User: The target is a bacterial L,D-TPase catalytic domain-containing protein.

Target sequence: MKLLRLCLLLVAIAGPVQLRAQGQPWLLVDTHSATLSVIQDGRVRVRFGDIAIGRGGVTRLRVRDDDATPLGTFHIAWINNHSPFHRFFGLDYPNPTYAWRAFDHNLIGPDTLRRILRGVRDQDHPPQDTPLGGDLGIHGLGDANPWIHRHLNWTRGCIALTNRQIDTLSPWVHIGTTVVVR

Starting minibinder: MSKLSPEELRKKFKEYQEKFFKAEQKYRKYVNENIGKGLTEEDFQKAYERYLRELDKIKRNFLEEVL

A model of the two together, with the target as the first chain:
């Protein structure tokens, strides 16, 4: 008769652990809804609407001058806070997936492929001057027409925000920040 | 340095693509098994973050194999 009950004390102390962000923030560019979200520890911290992408639409195989925004997973490889577009956050495009697709399609040779892969491995920054093009990123408007931005995909493949939006985004972004373009 | 032939590079790339596909299937399986079981959007996004880290590890290992 009578089981000895050991009542465990409830977890009493819930500190505001949410204020100590442990995960790196990452960016989700949703080309269907035209949004860019900052996500950290599974939560949307900021979301911007009315982004613009390349006038060539989206692609999974890109070459220089096709004006298309590449779908996939990238990282911020450089930051220019004195850009003609106000701020520019450069992507590590071409990434290994894009380099291999181009190689598979005979658009680049093995030496160009290795040059891209070495740039990614050694500097987290592939060459920007291959037949795949480069200089893709997330940027503001600079002096570009805001009406055009709201109504058209107008870039050569970059992801455009307003100047205010990219200023709000800037504190979340560092070299290595993951960018998913879907 | 010894260079892989174009055929050897394509073989290594196919292995890399298979690892990416398997990582994606693992994430999709997690979502399918847990949808409707009280997990939040936040829980699914955290699982996505783990998946992204796995992809990065697969990329790094691949680069060491071919360079």
């Amino acid at each position: 008769m009578k089981l000895l009950r050991l009542c465990l004390l409830l977890v009493a102390i819930a500190g505001p652990v949410q204020l100590r962000a442990q995960g790196q923030p990452w960016l989700l560019v949703d080309t269907h809804s035209a949004t860019l979200s900052v996500i950290q520890d599974g939560r949307v911290r900021v979301r911007f609407g009315d982004i613009a992408i390349g006038r060539g639409g989206v692609t999974r195989l890109r070459v220089r001058d096709d004006d298309a925004t590449p779908l996939g997973t990238f990282h911020i490889a450089w930051i220019n806070n004195h850009s003609p577009f106000h701020r520019f956050f450069g992507l590590d495009y071409p990434n290994p997936t894009y380099a291999w697709r181009a190689f598979d399609h005979n658009l680049i040779g093995p030496d160009t492929l290795r040059r891209i892969l070495r740039g990614v491995r050694d500097q987290d920054h592939p060459p920007q001057d291959t037949p795949l093009g480069g200089d893709l990123g997330i940027h503001g408007l600079g002096d570009a027409n805001p009406w055009i931005h709201r109504h058209l995909n107008w870039t050569r493949g970059c992801i455009a925000l307003t100047n205010r939006q990219i200023d709000t985004l800037s504190p979340w972004v560092h070299i290595g920040t993951t960018v998913v373009v879907r | 340095m010894s260079k892989l032939s174009p055929e050897e590079l394509r073989k290594k790339f196919k292995e890399y693509q298979e690892k990416f596909f398997k990582a994606e299937q693992k994430y999709r399986k997690y979502v399918n098994e847990n949808i409707g079981k009280g997990l939040t959007e936040e829980d699914f996004q955290k699982a996505y973050e783990r998946y992204l880290r796995e992809l990065d590890k697969i990329k790094r290992n691949f680069l060491e194999e071919v360079l």

Every structure and effect discussed here is predicted, and none comes from measurement. Is the E49Q mutant predicted to bind the target worse?

Expert: Yes, worse, so the starting design remains our reference. E49, in binder helix 2, hydrogen-bonds to the target's W26 and the backbone of D41 and G42. Glutamine removes a negative charge near D41, yet the mutant has no reliable pose. The carboxylate's ability to accept hydrogen bonds may outweigh that repulsion.

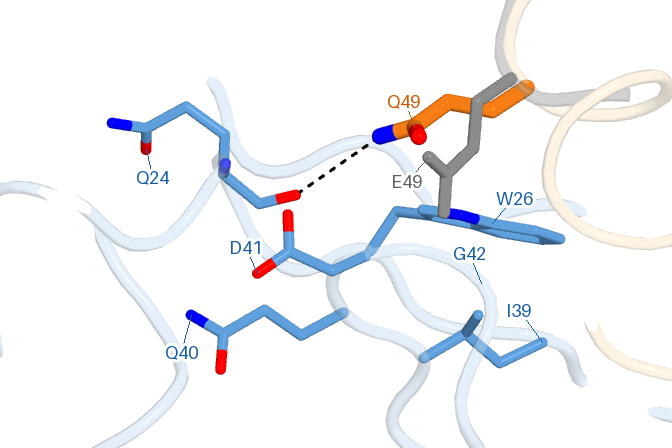
E49Q, with the old side chain gray, the new one orange, and target residues including W26, D41 and G42 blue. The close-ups each come from a single predicted structure, whose polar contacts are dashed; the discussion ignores those that don't recur across predictions.

User: In the computational model, does L9E+R10Y tighten or loosen the complex?

Expert: It loosens it greatly. Both helix 1 residues originally rest against target F103, and R10 adds a salt bridge to target D104 and a hydrogen bond to N106. The mutant's placement is uncertain. Either a charge at a hydrophobic contact or removal of the arginine could be responsible.

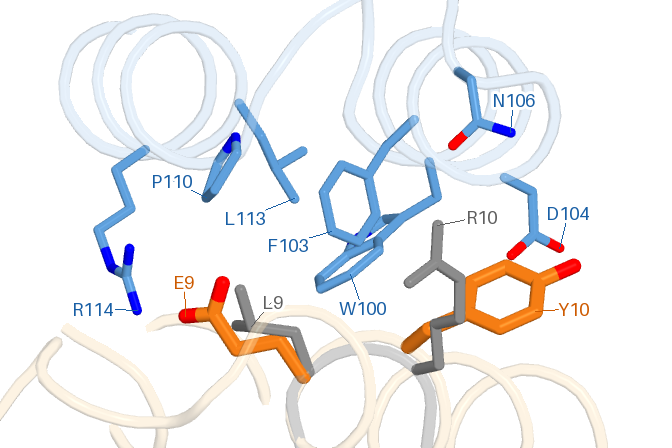
L9E+R10Y overlaid on the reference pose, near target F103, D104 and N106.

User: Can you tell me if K59E makes this a weaker binder in the predictions?

Expert: Not weaker, just about equivalent, so K59 stays. Both lysine and glutamate lie against target P96 from helix 2, suggesting a contact indifferent to charge. Elsewhere, binder R10 gains contact with target W100, while binder L9 loses target F103.

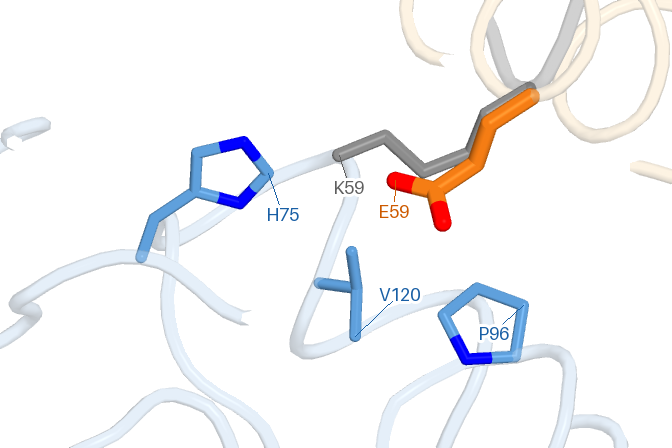
K59E beside target H75, P96 and V120.

User: Predicted gain, loss or no change from R10L+F62M?

Expert: Loss. Leucine cannot reproduce R10's polar bonds to target D104 and N106, while F62 in helix 2 only grazes target L117. That makes R10L the likelier cause, but the mutations come together and yield no dependable structure.

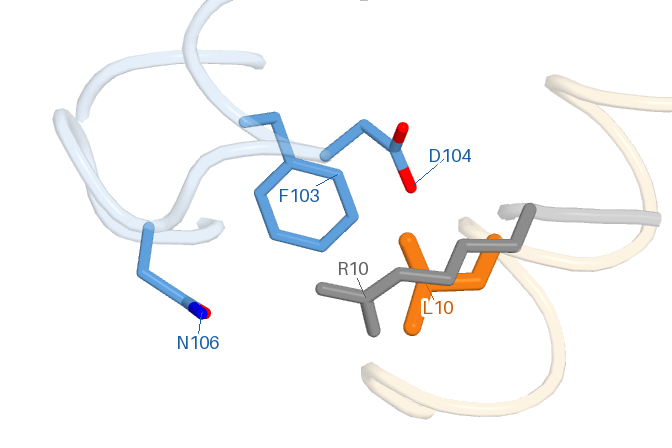
R10L beside target F103, D104 and N106.

User: Would you expect L67Q to help the binder engage the target?

Expert: No, it should hinder engagement severely. L67, the binder's last residue, nestles against L117, R118 and R121 on a target helix. The new contacts cannot be assigned, but a polar amide plausibly suits neither that leucine nor the hydrocarbon stems of the arginines.

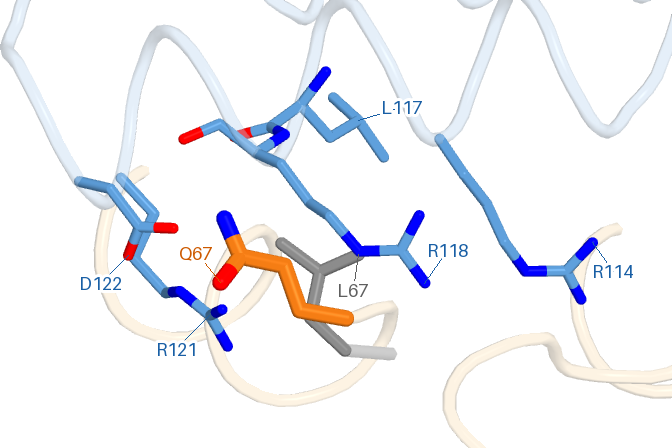
L67Q overlaid on the reference pose, near target L117, R118 and R121.

User: Is the L63N mutant expected to bind worse?

Expert: Yes, far worse. Near the end of helix 2, L63 covers target L117, V120 and R121. Asparagine is polar and less favorable in a helix, and either property might explain why the mutant finds no convincing position on the target.

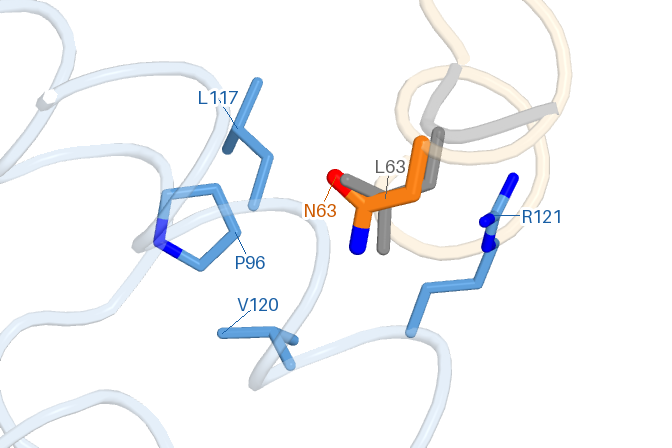
L63N overlaid on the reference pose, near target L117, V120 and R121.

User: Does F13W+E64D tighten or loosen the modelled complex?

Expert: It loosens it. F13 in helix 1 meets target W100, and E64 in helix 2 just brushes target R121. Tryptophan may be too bulky, or aspartate may weaken the helix. With no trustworthy pose, the cause stays open.

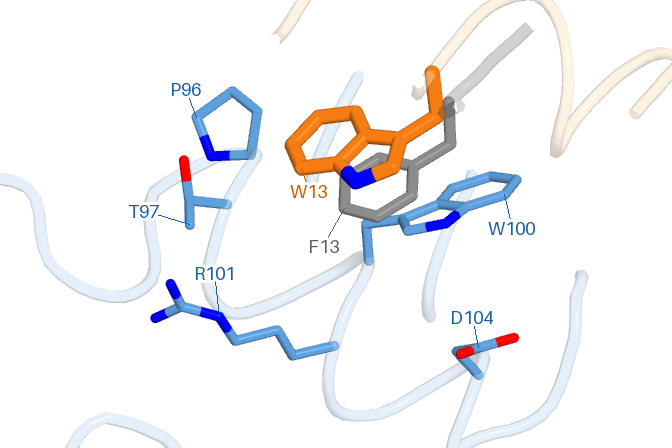
F13W beside target P96, T97 and W100.

User: Does E42R+L63F make for a weaker predicted binder?

Expert: Yes, a weaker one, with uncertain geometry. E42 in helix 2 forms a salt bridge with target R43, so arginine would turn attraction into repulsion. Phenylalanine might also fit target L117 and V120 less neatly than L63 does. Their effects cannot be separated here.

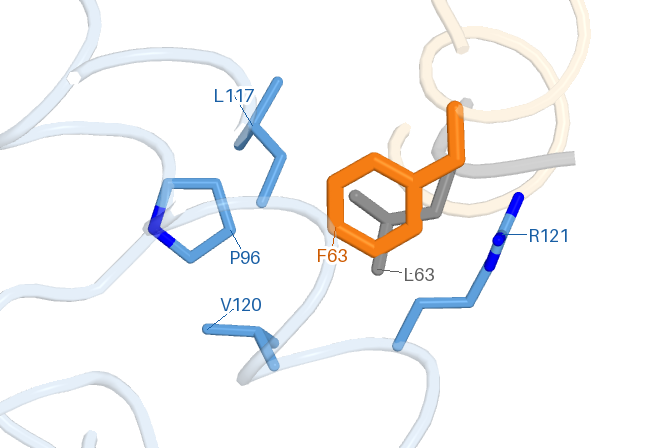
L63F beside target L117, V120 and R121.

User: Gain, loss or no change in computed binding from K46S+L67A?

Expert: Essentially no change, so the reference stands. K46 in helix 2 leans on target D41, whereas serine only skims D41 and G42. Binder A67 still meets target L117, R118 and R121 and adds a backbone hydrogen bond to R121, though binder K3 and L9 lose target D111 and F103, respectively. Set beside L67Q, this suggests that nonpolar character matters more than size at the terminus.

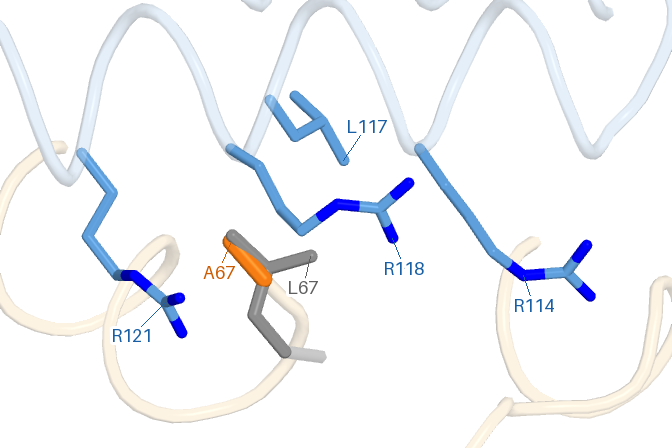
L67A beside target L117, R118 and R121.

User: Would you expect K3I+R10S to help engagement?

Expert: No, it should hinder it greatly. K3, in the binder's opening loop, pairs with target D111, as binder R10 does with D104. Neither replacement can form a salt bridge, and no clear pose emerges. Since the previous mutant loses the K3 bridge without evident cost, R10S is the stronger suspect.

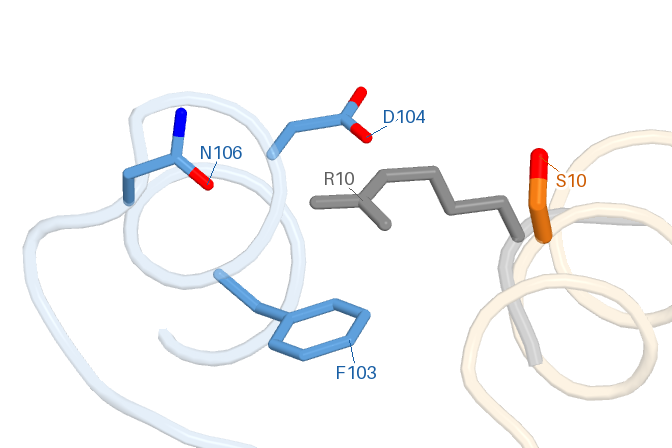
R10S overlaid on the reference pose, near target F103, D104 and N106.

User: Is the Q45N+Y48F mutant predicted to bind worse?

Expert: No, far better, and it becomes the reference. In helix 2, Q45 touches target G42, while the shorter asparagine also reaches I39 and hydrogen-bonds to the G42 backbone. Phenylalanine keeps Y48's contact with target W26 and adds V180, so dropping the hydroxyl may suit these hydrophobic strand residues. Neither mutation can take sole credit.

Elsewhere, binder E41 gains a salt bridge to target R47, and binder R10 and Y16 pick up target W100 and P96, respectively. Binder K3 loses its bridge to target D111, and binder L9 leaves target F103.

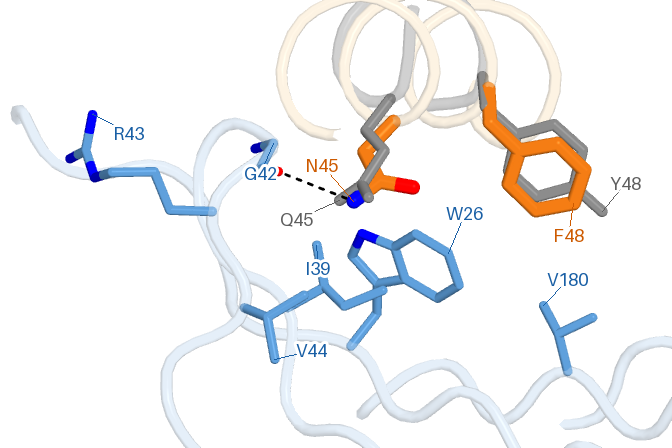
Q45N+Y48F beside target W26, I39, G42 and V180.

User: In the model, does L9Y+L52Q tighten or loosen this complex?

Expert: It loosens it sharply, leaving the binder's placement unresolved. L9 has only glancing contact with target W100, L113 and R114, while L52 in helix 2 sits on target W26 and V180. Glutamine probably matches that hydrophobic surface poorly, although tyrosine's bulk could also contribute.

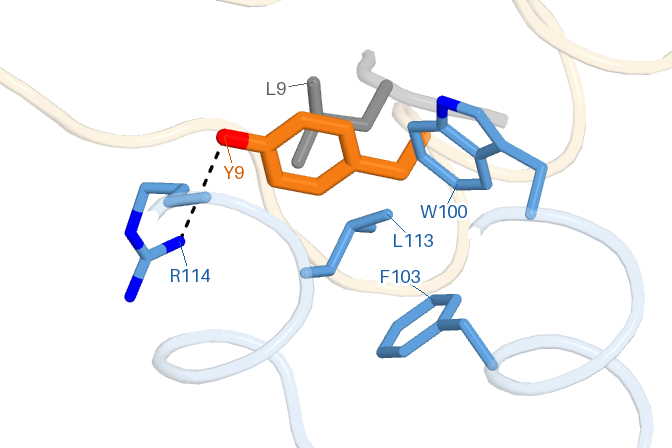
L9Y beside target W100, F103, L113 and R114.

User: Can you tell me whether P6I weakens predicted binding?

Expert: It strengthens it, in fact, and joins the reference. P6 in helix 1 makes no lasting target contact, but isoleucine reaches target F103 and P110, and this added hydrophobic packing likely explains the gain. Binder L67 also gains a backbone hydrogen bond to target R121, while binder Y16 and F62 slip off target P96 and L117, respectively.

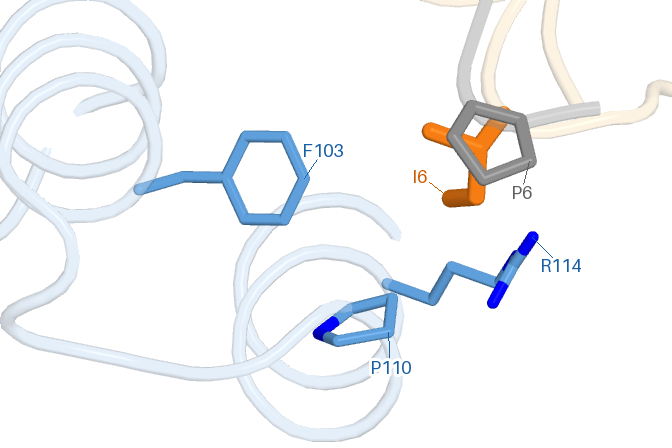
P6I beside target F103, P110 and R114.

User: Predicted gain, loss or no change from Q17F+K59E?

Expert: Gain, and both mutations are carried forward. Q17 in helix 1 scarcely reaches target W100, whereas phenylalanine lies against both T97 and W100. Binder position 59 keeps its contact with target P96, which binder F13 now touches too. Given the earlier neutral result for K59E, the new aromatic packing is the likelier source.

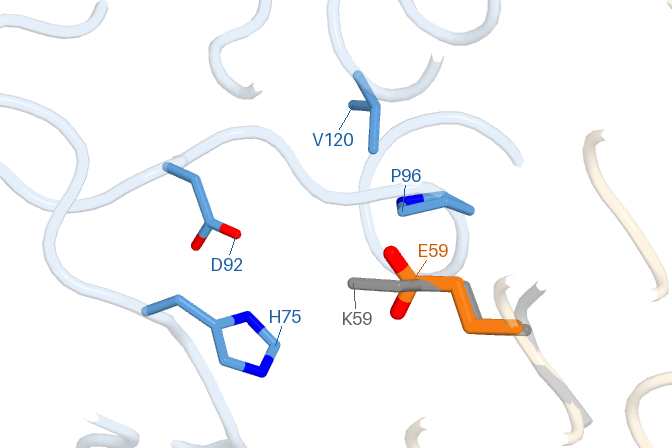
K59E beside target H75, D92, P96 and V120.

User: Would you expect E24R+G36S to help engagement?

Expert: No, predicted engagement seems unaffected, and neither is kept. Binder position 24 in helix 1 and position 36 in the connecting loop make no persistent target contact before or after, which probably explains the indifference.

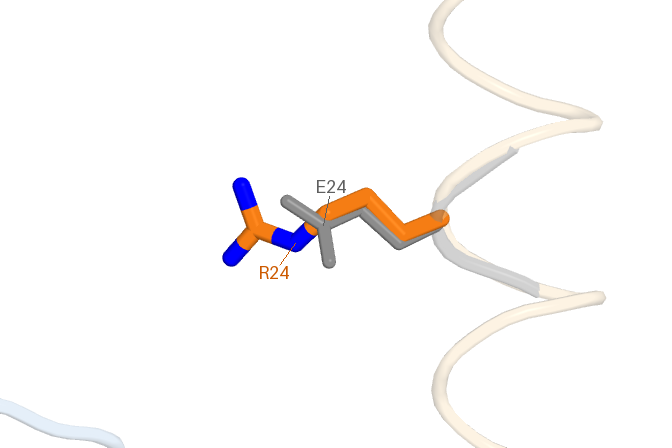
E24R, with no target residue close enough to be drawn.

User: Is the L52H mutant expected to bind worse?

Expert: Yes, worse. In the current reference, L52 spans target W26, T178 and V180. Histidine retains V180 and hydrogen-bonds to target T73, but gives up W26 and T178. The new bond apparently does not repay the lost packing, consistent with the mutant containing L52Q.

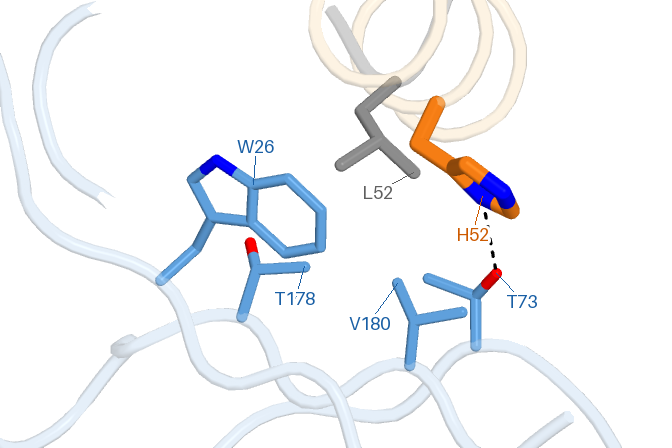
L52H beside target W26, T73, T178 and V180.

User: Does F20R+D43E tighten or loosen the modelled complex?

Expert: Neither; it is about unchanged, and the reference stays. Position 20 in helix 1 only grazes target T97 with either side chain, and position 43 in helix 2 has no stable target partner as either acid. Both appear peripheral.

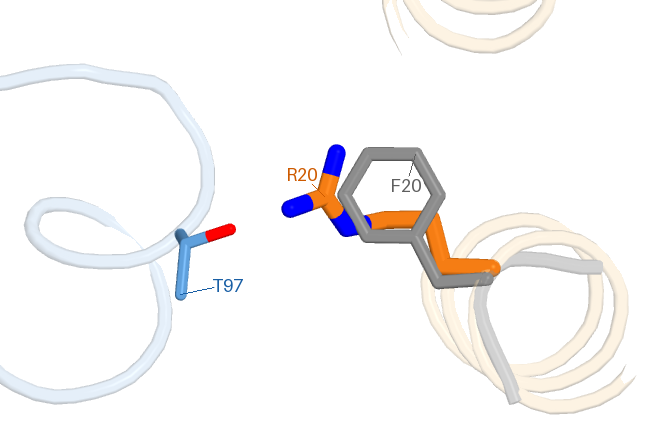
F20R beside target T97.

User: Does the reversal E59K make this a weaker binder in the predictions?

Expert: Not weaker, just equivalent, so E59 stays. Either residue rests on target P96. Because undoing K59E has no clear cost, the gain from Q17F+K59E can be attributed to Q17F.

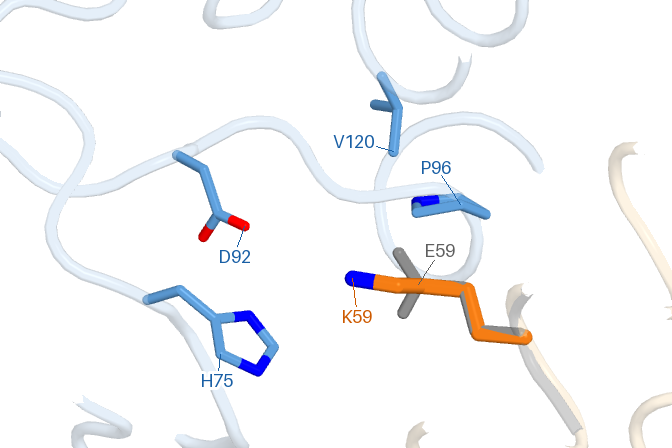
E59K beside target H75, D92, P96 and V120.

User: Which design is best overall, and what does this target want from a binder?

Expert: The best carries P6I+Q17F+Q45N+Y48F+K59E. It is predicted to bind far better than the start, with a confidently modelled interface.

Its sequence: MSKLSIEELRKKFKEYFEKFFKAEQKYRKYVNENIGKGLTEEDFNKAFERYLRELDKIERNFLEEVL

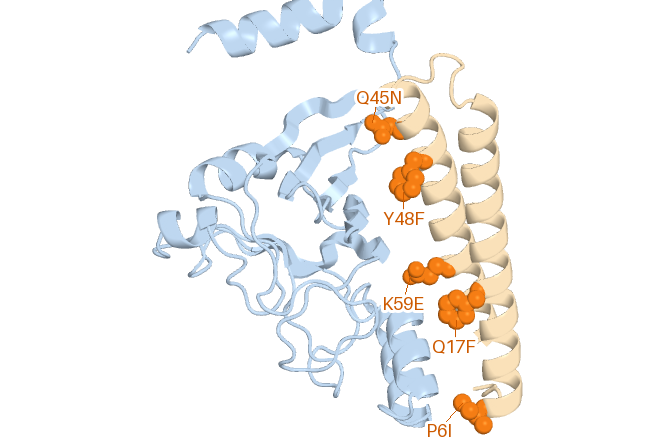
The whole final complex, with the target pale blue, the binder pale orange and the side chains that differ from the start as orange spheres.

Against the target's helices, the predictions favor hydrophobic side chains: binder I6 on target F103 and P110, binder F13 and F17 around target W100, and binder L63 on target L117 and V120. Binder position 67 seems to need a nonpolar residue, though it can be small. Binder R10 ends up against target W100 and F103 without its original salt bridge, and looks worth keeping, although its replacements all come paired with other mutations.

Against the target's strands, they favor binder F48 and L52 on target W26 and V180. Polar groups border this patch: binder N45 and E49 hydrogen-bond to the backbone of target G42, and binder E41 and E42 pair with target R47 and R43, respectively.

The predictions argue against polar replacements at binder positions 52, 63 and 67, and against exchanging the E49 carboxylate for an amide. Less certainly, they disfavor extra bulk at positions 13 and 63 and a positive charge at 42. Positions 20, 24, 36, 43 and 46 tolerate the mutations tried, and position 59 accepts either charge.